Reshaping a minibinder against a bacterial peroxiredoxin

The target is a protein from Gammaproteobacteria annotated as a peroxiredoxin, possibly a single domain of it. The site covers a helix near its C-terminus, the following loop, the last strand and a few residues near the N-terminus.

Target sequence: MTERLLIVVNNSNPHNPCEIVEPIYNATVAAAMDYHVELIFSGSSGEILVKGVAESILTLKEDKTVYQLIQEAHETGVQIKATKHLTLRWGEELIPEVDDIVGAGYVISEVMGNSTETLCY

Starting binder, 92 residues: SLDDATLVVDADGRAYLEDDKGRRYEVKDQFFAELMQRIIAEAGADADVRVRERGNDVELTVRLPRSVFTFFFRKLDDGTLSLVSFYKRRIR

This is the structural model for those sequences.
Amino acid sequence: MTERLLIVVNNSNPHNPCEIVEPIYNATVAAAMDYHVELIFSGSSGEILVKGVAESILTLKEDKTVYQLIQEAHETGVQIKATKHLTLRWGEELIPEVDDIVGAGYVISEVMGNSTETLCY
Amino acid sequence: SLDDATLVVDADGRAYLEDDKGRRYEVKDQFFAELMQRIIAEAGADADVRVRERGNDVELTVRLPRSVFTFFFRKLDDGTLSLVSFYKRRIR
């Protein structure tokens, strides 16, 4: 039985490393433990997925960019997704690690799923 | 006090907690409101709702047959609730 974890980033400030790093790190750890992990950026937090944004933001230790953390998550198997409203708002090209663009109905259905545990930030 | 408050979703789809005096504290978060609409539609009377308040922190627990949601809110000065975070876990 594959354990499924849904992480929704709803209220995190994309320009604040303290807020944006935690959900990305937790997604990576869960994927490394063989969870099926979806990491979905909703609302203003999705700015972090616009090309150029995450690479300009250093973690608090200043040893990595937030983009490097996103790449590590994706390489570990995290499915990275953005909501449709995000893509309409920015009109910019997203980083290649974004695996899907989804609607609100998809997100709610995943949260309600009987096989899925959810964390929302 | 919001202890033992009830969860209400109105005809316009807005979600709020209603205390024992009928006062309503709106949760101004569209994602939360849509989620509550889905929970009510799918679980109805099977949902067991519990609210606890400590200072400006409010915890809402929604127990369904196979899962538990725990929502954390902050009371704002304007009488509304801000969704801070939540988690949902399965009951096995």
């Amino acid at each position: 039985m594959t354990e499924r974890l849904l992480i929704v980033v709803n209220n995190s400030n994309p320009h604040n490393p303290c807020e944006i790093v935690e959900p990305i790190y937790n997604a990576t750890v869960a994927a490394a433990m063989d969870y099926h992990v979806e990491l979905i950026f909703s609302g203003s937090s999705g700015e972090i997925l616009v090309k150029g944004v995450a690479e300009s933001i250093l973690t608090l230790k200043e040893d990595k960019t937030v983009y490097q953390l996103i790449q590590e998550a994706h390489e570990t198997g995290v499915q990275i997704k953005a909501t449709k409203h995000l893509t309409l708002r920015w009109g910019e090209e997203l980083i290649p690690e974004v695996d899907d663009i989804v609607g609100a109905g998809y997100v709610i259905s995943e949260v309600m799923g009987n096989s899925t545990e959810t964390l929302c930030y | 006090s919001l202890d033992d408050a009830t969860l209400v979703v109105d005809a316009d789809g807005r979600a709020y907690l209603e205390d024992d005096k009928g006062r309503r504290y709106e949760v101004k978060d569209q994602f939360f409101a849509e989620l509550m609409q889905r929970i009510i539609a799918e679980a109805g009377a099977d949902a067991d709702v519990r609210v606890r308040e400590r200072g400006n922190d409010v915890e809402l627990t929604v127990r369904l047959p196979r899962s538990v949601f725990t929502f954390f809110f902050r009371k704002l000065d304007d009488g509304t609730l801000s969704l801070v975070s939540f988690y949902k876990r399965r009951i096995r």

The binder sets its first helix against target I108, V111 and M112, and pairs its last strand with target T118 and C120. All structures here are modelled, so read every effect on binding as a prediction, not a measurement. Each trial changes the parent, meaning the best design so far. Swaps always name binder residues.

Do D29N, E42F, L64M and S85G leave the binder better, worse or the same? D29 hydrogen-bonds to target N10, E42 and L64 graze target M112, and S85 grazes target C120. The prediction is worse. N29 keeps the hydrogen bond and F42 packs against M112, so the contacts offer little explanation. Glycine might loosen the pairing strand.

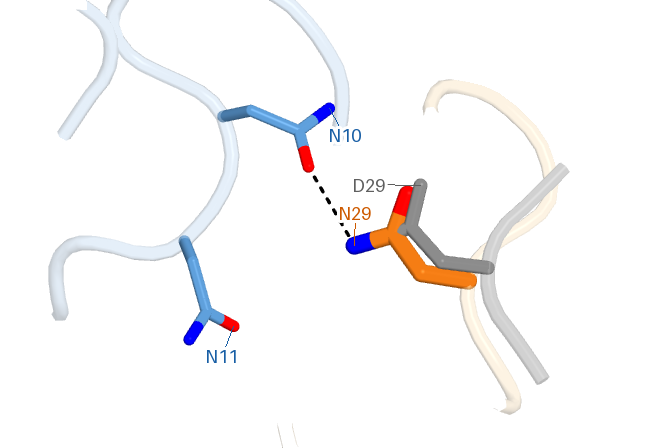
D29N near target N10 and N11, with the old side chain gray, the new one orange and target residues blue. These views use one predicted model apiece and draw its polar contacts as dashes; only those that persist from model to model count as bonds in the text.

What is the verdict on R38K, L64P, L83I and R90K? R38 rests on target I108 and M112, L64 skims M112, L83 bonds through its backbone to target N11, and R90 forms salt bridges with target E3 and E117. The set is predicted to be detrimental. K38 loses I108 and K90 loses the salt bridges, suggesting that lysine lacks arginine's reach and broad charged tip. Proline may also disrupt its strand.

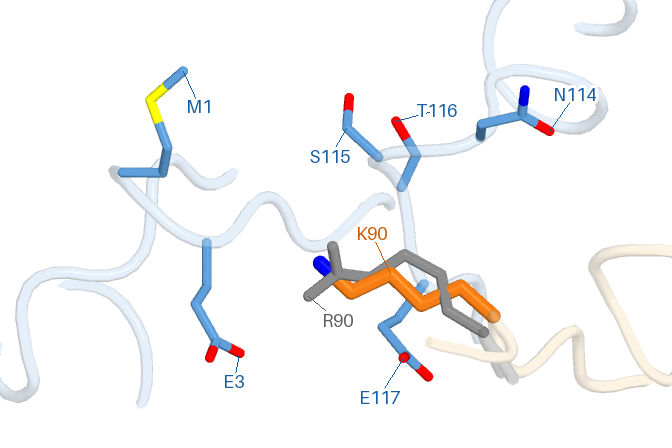
R90K beside target E3, N114, S115 and E117.

Would E42Y and R89Y tighten or loosen the grip? E42 only brushes target M112, and R89 only brushes target E117. They are expected to loosen it. Y42 makes no lasting contact and Y89 stays marginal. Losing a positive charge near E117 could contribute.

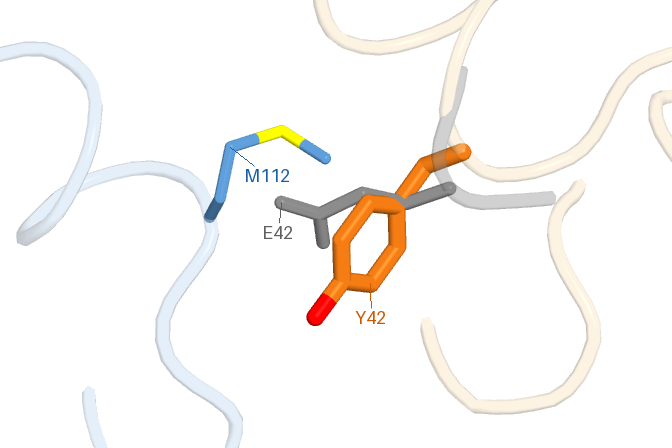
E42Y near target M112.

Would A43D and K88R make the binder better? A43 is off the interface, while K88 hydrogen-bonds to the backbone of target V111, G113 and T116 and pairs with T118. Probably not: the prediction is far worse, with no reliable bound arrangement. Arginine may fit poorly where the target helix ends, or aspartate may destabilize the binder's own helix.

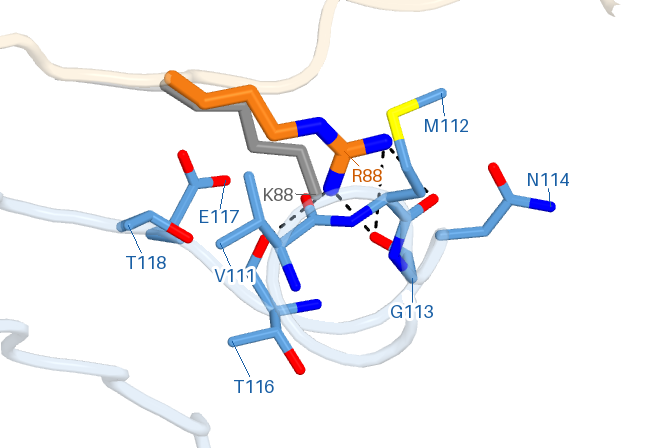
K88R with target V111, G113, T116 and T118.

Would R38Y and F86Y hurt binding? R38 lies against target I108 and M112, and F86 against target V111, T118 and C120. Yes, they are predicted to hurt badly. Y38 keeps its partners, but Y86 loses V111, and binder D29 lets go of target N10. One possible cost is a hydroxyl forced into a greasy spot.

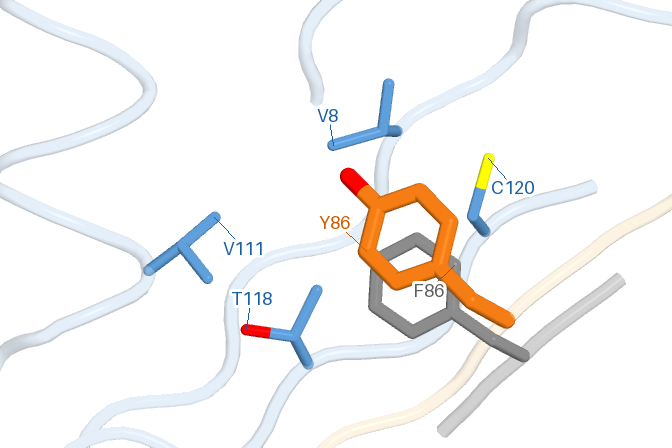
F86Y among target V8, V111, T118 and C120.

What should we expect from V84L and F86M? V84 lightly touches target N11 and Y121, and F86 sits on target V111, T118 and C120. Binding is expected to improve, and this becomes the parent. L84 brushes C120 and Y121. M86 gives up V111, but binder F31 now reaches both V111 and C120. Flexible methionine may leave room for that ring to settle, though the two swaps share the credit.

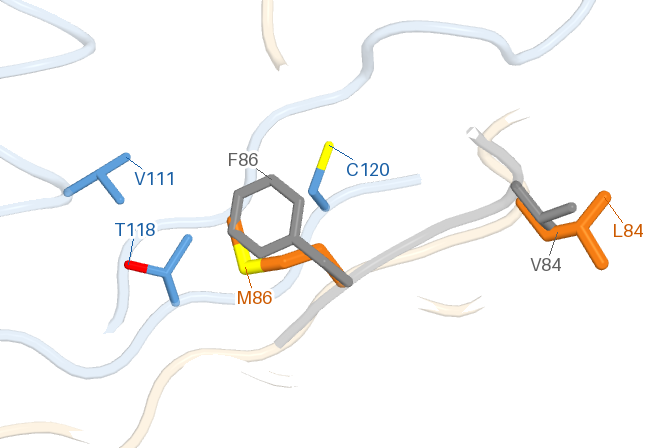
F86M and V84L with target V111, T118 and C120.

Is the binder better, worse or the same with E34L and Y87V? E34 leans on target I108, and Y87 barely meets target T118 and L119. It is predicted to be better, and both swaps carry forward. L34 gives I108 a nonpolar partner, V87 packs against L119, and binder K88 adds packing on target T116. A better hydrophobic match and valine's taste for strands could both help.

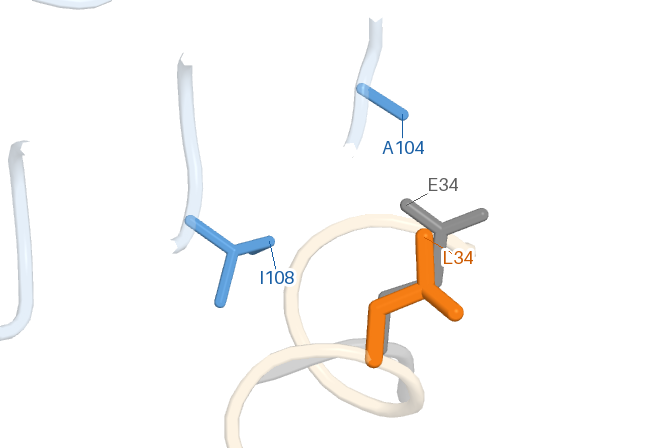
E34L beside target A104 and I108.

How do V51A and R54E fare? Neither position has a lasting contact with the target. The predicted effect is about neutral, so the parent stays. Both remain off the interface, and binder K88 merely trades packing on target T116 for a hydrogen bond.

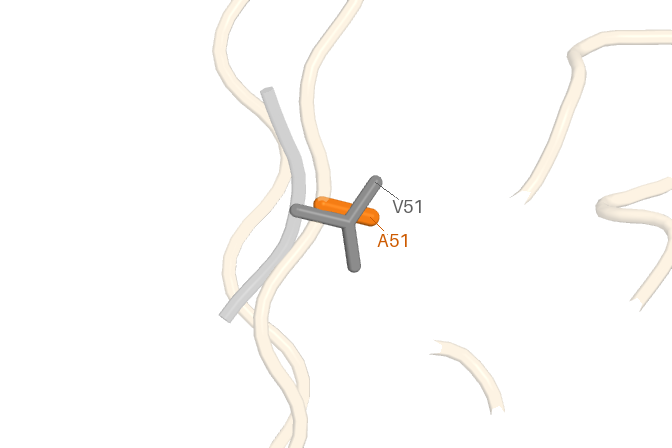
V51A, with no target residue close enough to draw.

Would L64I and L83V strengthen or weaken the hold? L64 skims target M112, and L83 makes the backbone bond to target N11. The modelled hold weakens. V83 loses that bond and, despite some new packing elsewhere, binder F31 loses target V111 and C120 while binder R38 loses a hydrogen bond to target S109. The branched replacements may shift how helix and sheet sit together.

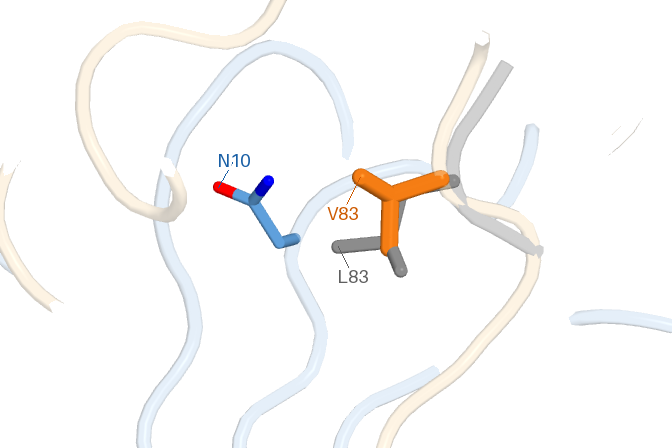
L83V near target N10.

Would L35Y and L83E be an improvement? L35 nestles among target I108, V111 and M112, and L83 bonds to target N11. Probably not, as the prediction is worse. Y35 keeps those partners and E83 bonds to N11, but binder F31 again loses V111 and C120, and R38 loses S109. The larger tyrosine may crowd its neighbors.

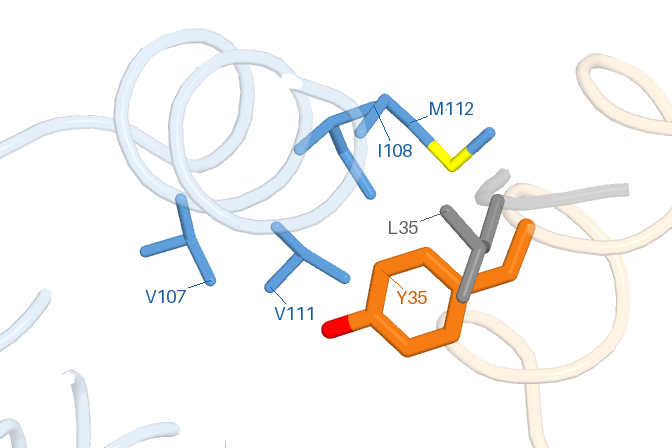
L35Y against target V107, I108, V111 and M112.

Would E42F, S82L, K88Q and R89Y do harm? E42 and R89 graze target M112 and E117, S82 is off the interface, and K88 grips the backbone at the end of the target helix. Yes, the predicted harm is large, and no dependable complex emerges. Glutamine lacks the positive charge that suits exposed carbonyl oxygens, making it a suspect, though not a proven one.

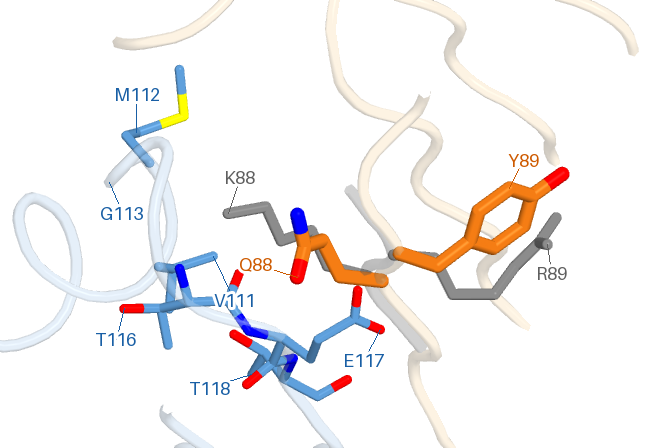
K88Q and R89Y laid onto the parent's pose, with target V111, G113, T116, E117 and T118.

What is the likely effect of L34I and S85L? L34 covers target I108, and S85 just reaches target C120. Binding is expected to diminish. I34 keeps I108 and L85 finds target Y121, but binder D29, L35 and R38 lose target N10, I108 and S109, respectively. Isoleucine suits helices less well than leucine and may nudge this one out of place.

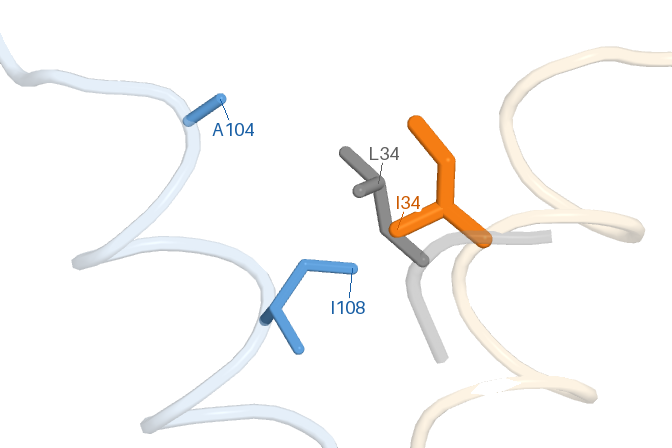
L34I beside target A104 and I108.

Are Y25H, D29S, R66K and S82A better, worse or the same? D29 bonds to target N10, R66 skims target N114, and the others make no lasting contact. They are predicted to be worse. S29 loses the hydrogen bond, perhaps because serine is too short, and binder K88 stops packing on target T116.

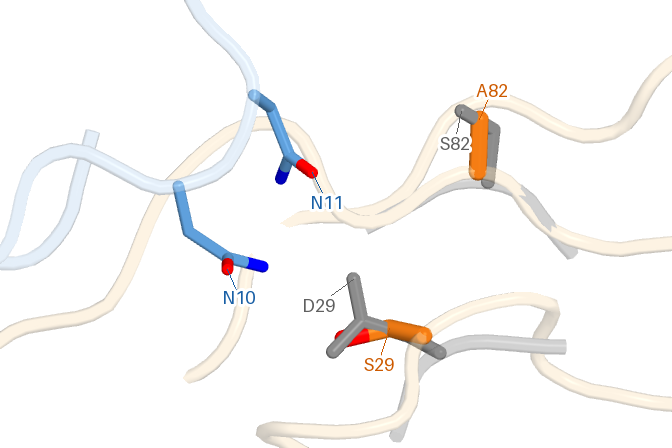
D29S and S82A, with target N10 and N11.

What is the verdict on I39F, M86I, V87L and K88S? I39 touches target M112, M86 touches T118 and C120, V87 touches L119, and K88 holds the target loop's backbone. The prediction is strongly detrimental, with no trustworthy placement on the target. Serine is probably too short to replace lysine, but all four swaps disturb the interface.

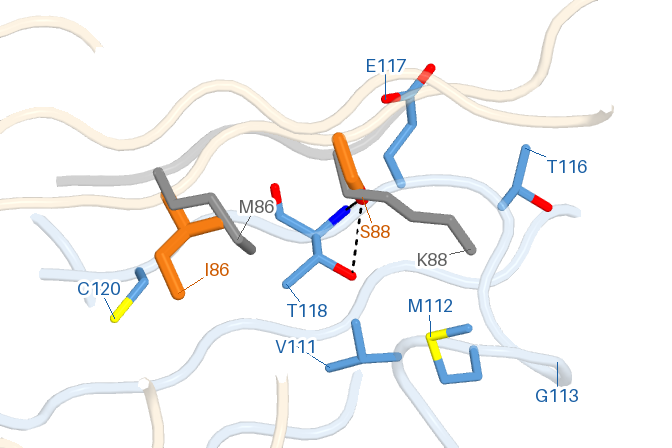
K88S and M86I with target V111, G113, T116, T118 and C120.

Would L7V, E18I, I40Q and S67A tighten or loosen the grip? None of these positions touches the target steadily. They are predicted to tighten it, giving a new parent. All remain off the interface, and binder F69 just shifts from target V111 to M112. The contacts do not explain the gain, though strand-friendly valine and isoleucine might steady the fold.

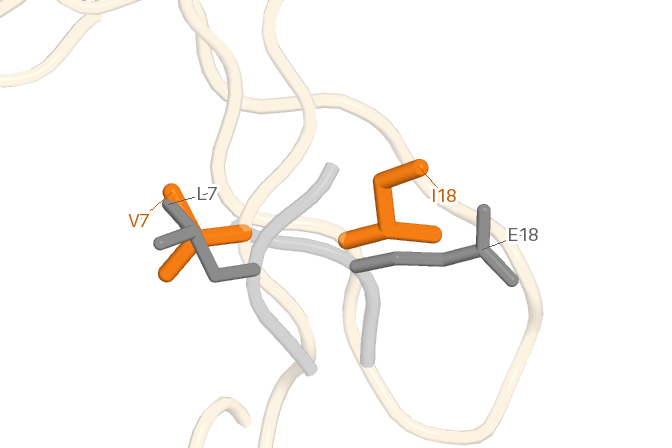
L7V and E18I, with no target residue close enough to draw.

Would T6R, D57R, L60M and F72S make a better binder? All sit in strands without lasting target contact. Probably not, as predicted binding looks about unchanged and the parent stays. The new residues also miss the target, and binder K88 loses packing on target T118 at no clear cost.

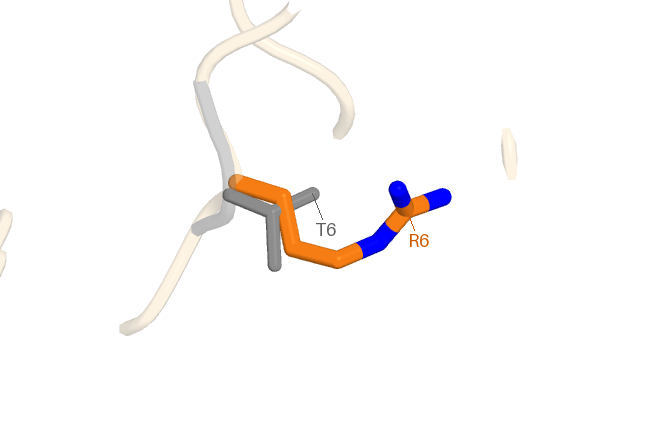
T6R, with no target residue close enough to draw.

Would L84F and M86L hurt? L84 brushes target C120 and Y121, and M86 packs against target T118 and C120. Yes, they are predicted to hurt. F84 gains nothing, while L86 keeps C120 but loses T118. Leucine's shorter, forked side chain may not span the patch.

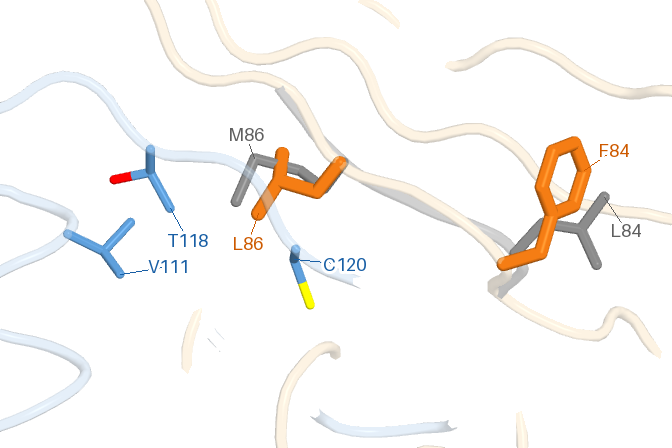
M86L and L84F with target V111, T118 and C120.

What should we expect from K88R and R90A? K88 bonds to the backbone of target V111, G113 and T116, and R90 forms salt bridges with target E3 and E117. Binding is expected to weaken. R88 still binds the loop, using S115 instead of T116, so arginine alone need not cause the collapse seen alongside A43D. A90 forfeits the salt bridges, a plausible source of the loss.

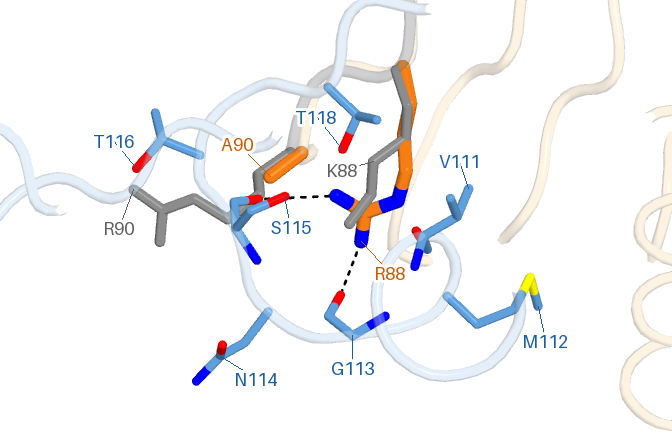
K88R and R90A with target V111, G113, S115, T116 and T118.

The best design is therefore the last parent, carrying L7V, E18I, E34L, I40Q, S67A, V84L, F86M and Y87V. It is predicted to bind far better than the start, with a confidently modelled interface.

Final sequence: SLDDATVVVDADGRAYLIDDKGRRYEVKDQFFALLMQRIQAEAGADADVRVRERGNDVELTVRLPRAVFTFFFRKLDDGTLSLLSMVKRRIR

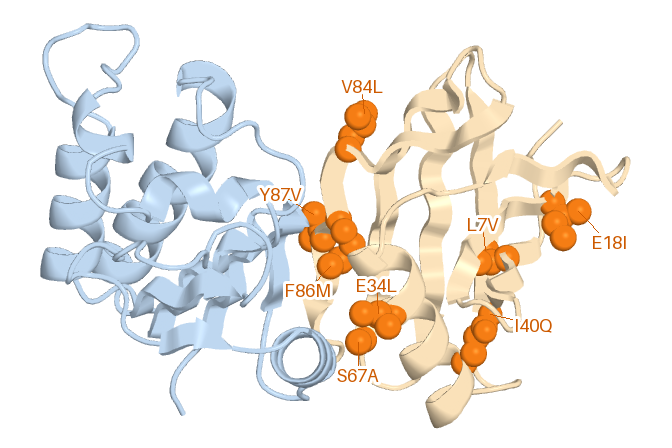
The final complex, with the target pale blue, the binder pale orange and changed side chains as orange spheres.

So what does this target want? The predictions favor a snug nonpolar face, binder F31, L34, L35, I39 and F69, over target V107, I108, V111 and M112, with binder R38 reaching target S109 at the edge. They favor backbone pairing with target T118 and C120, a flexible methionine at binder position 86 and a compact valine at 87 against target L119.

Around that core, they favor binder K88 for the target loop's backbone, R90 for target E3 and E117, and D29 and L83 beside target N10 and N11. Every variant that replaced one of these four was predicted to be worse, as were those with tyrosine at 35 or 86 or an aromatic at 42. Because swaps always came in groups, these are patterns to avoid rather than verdicts on single residues.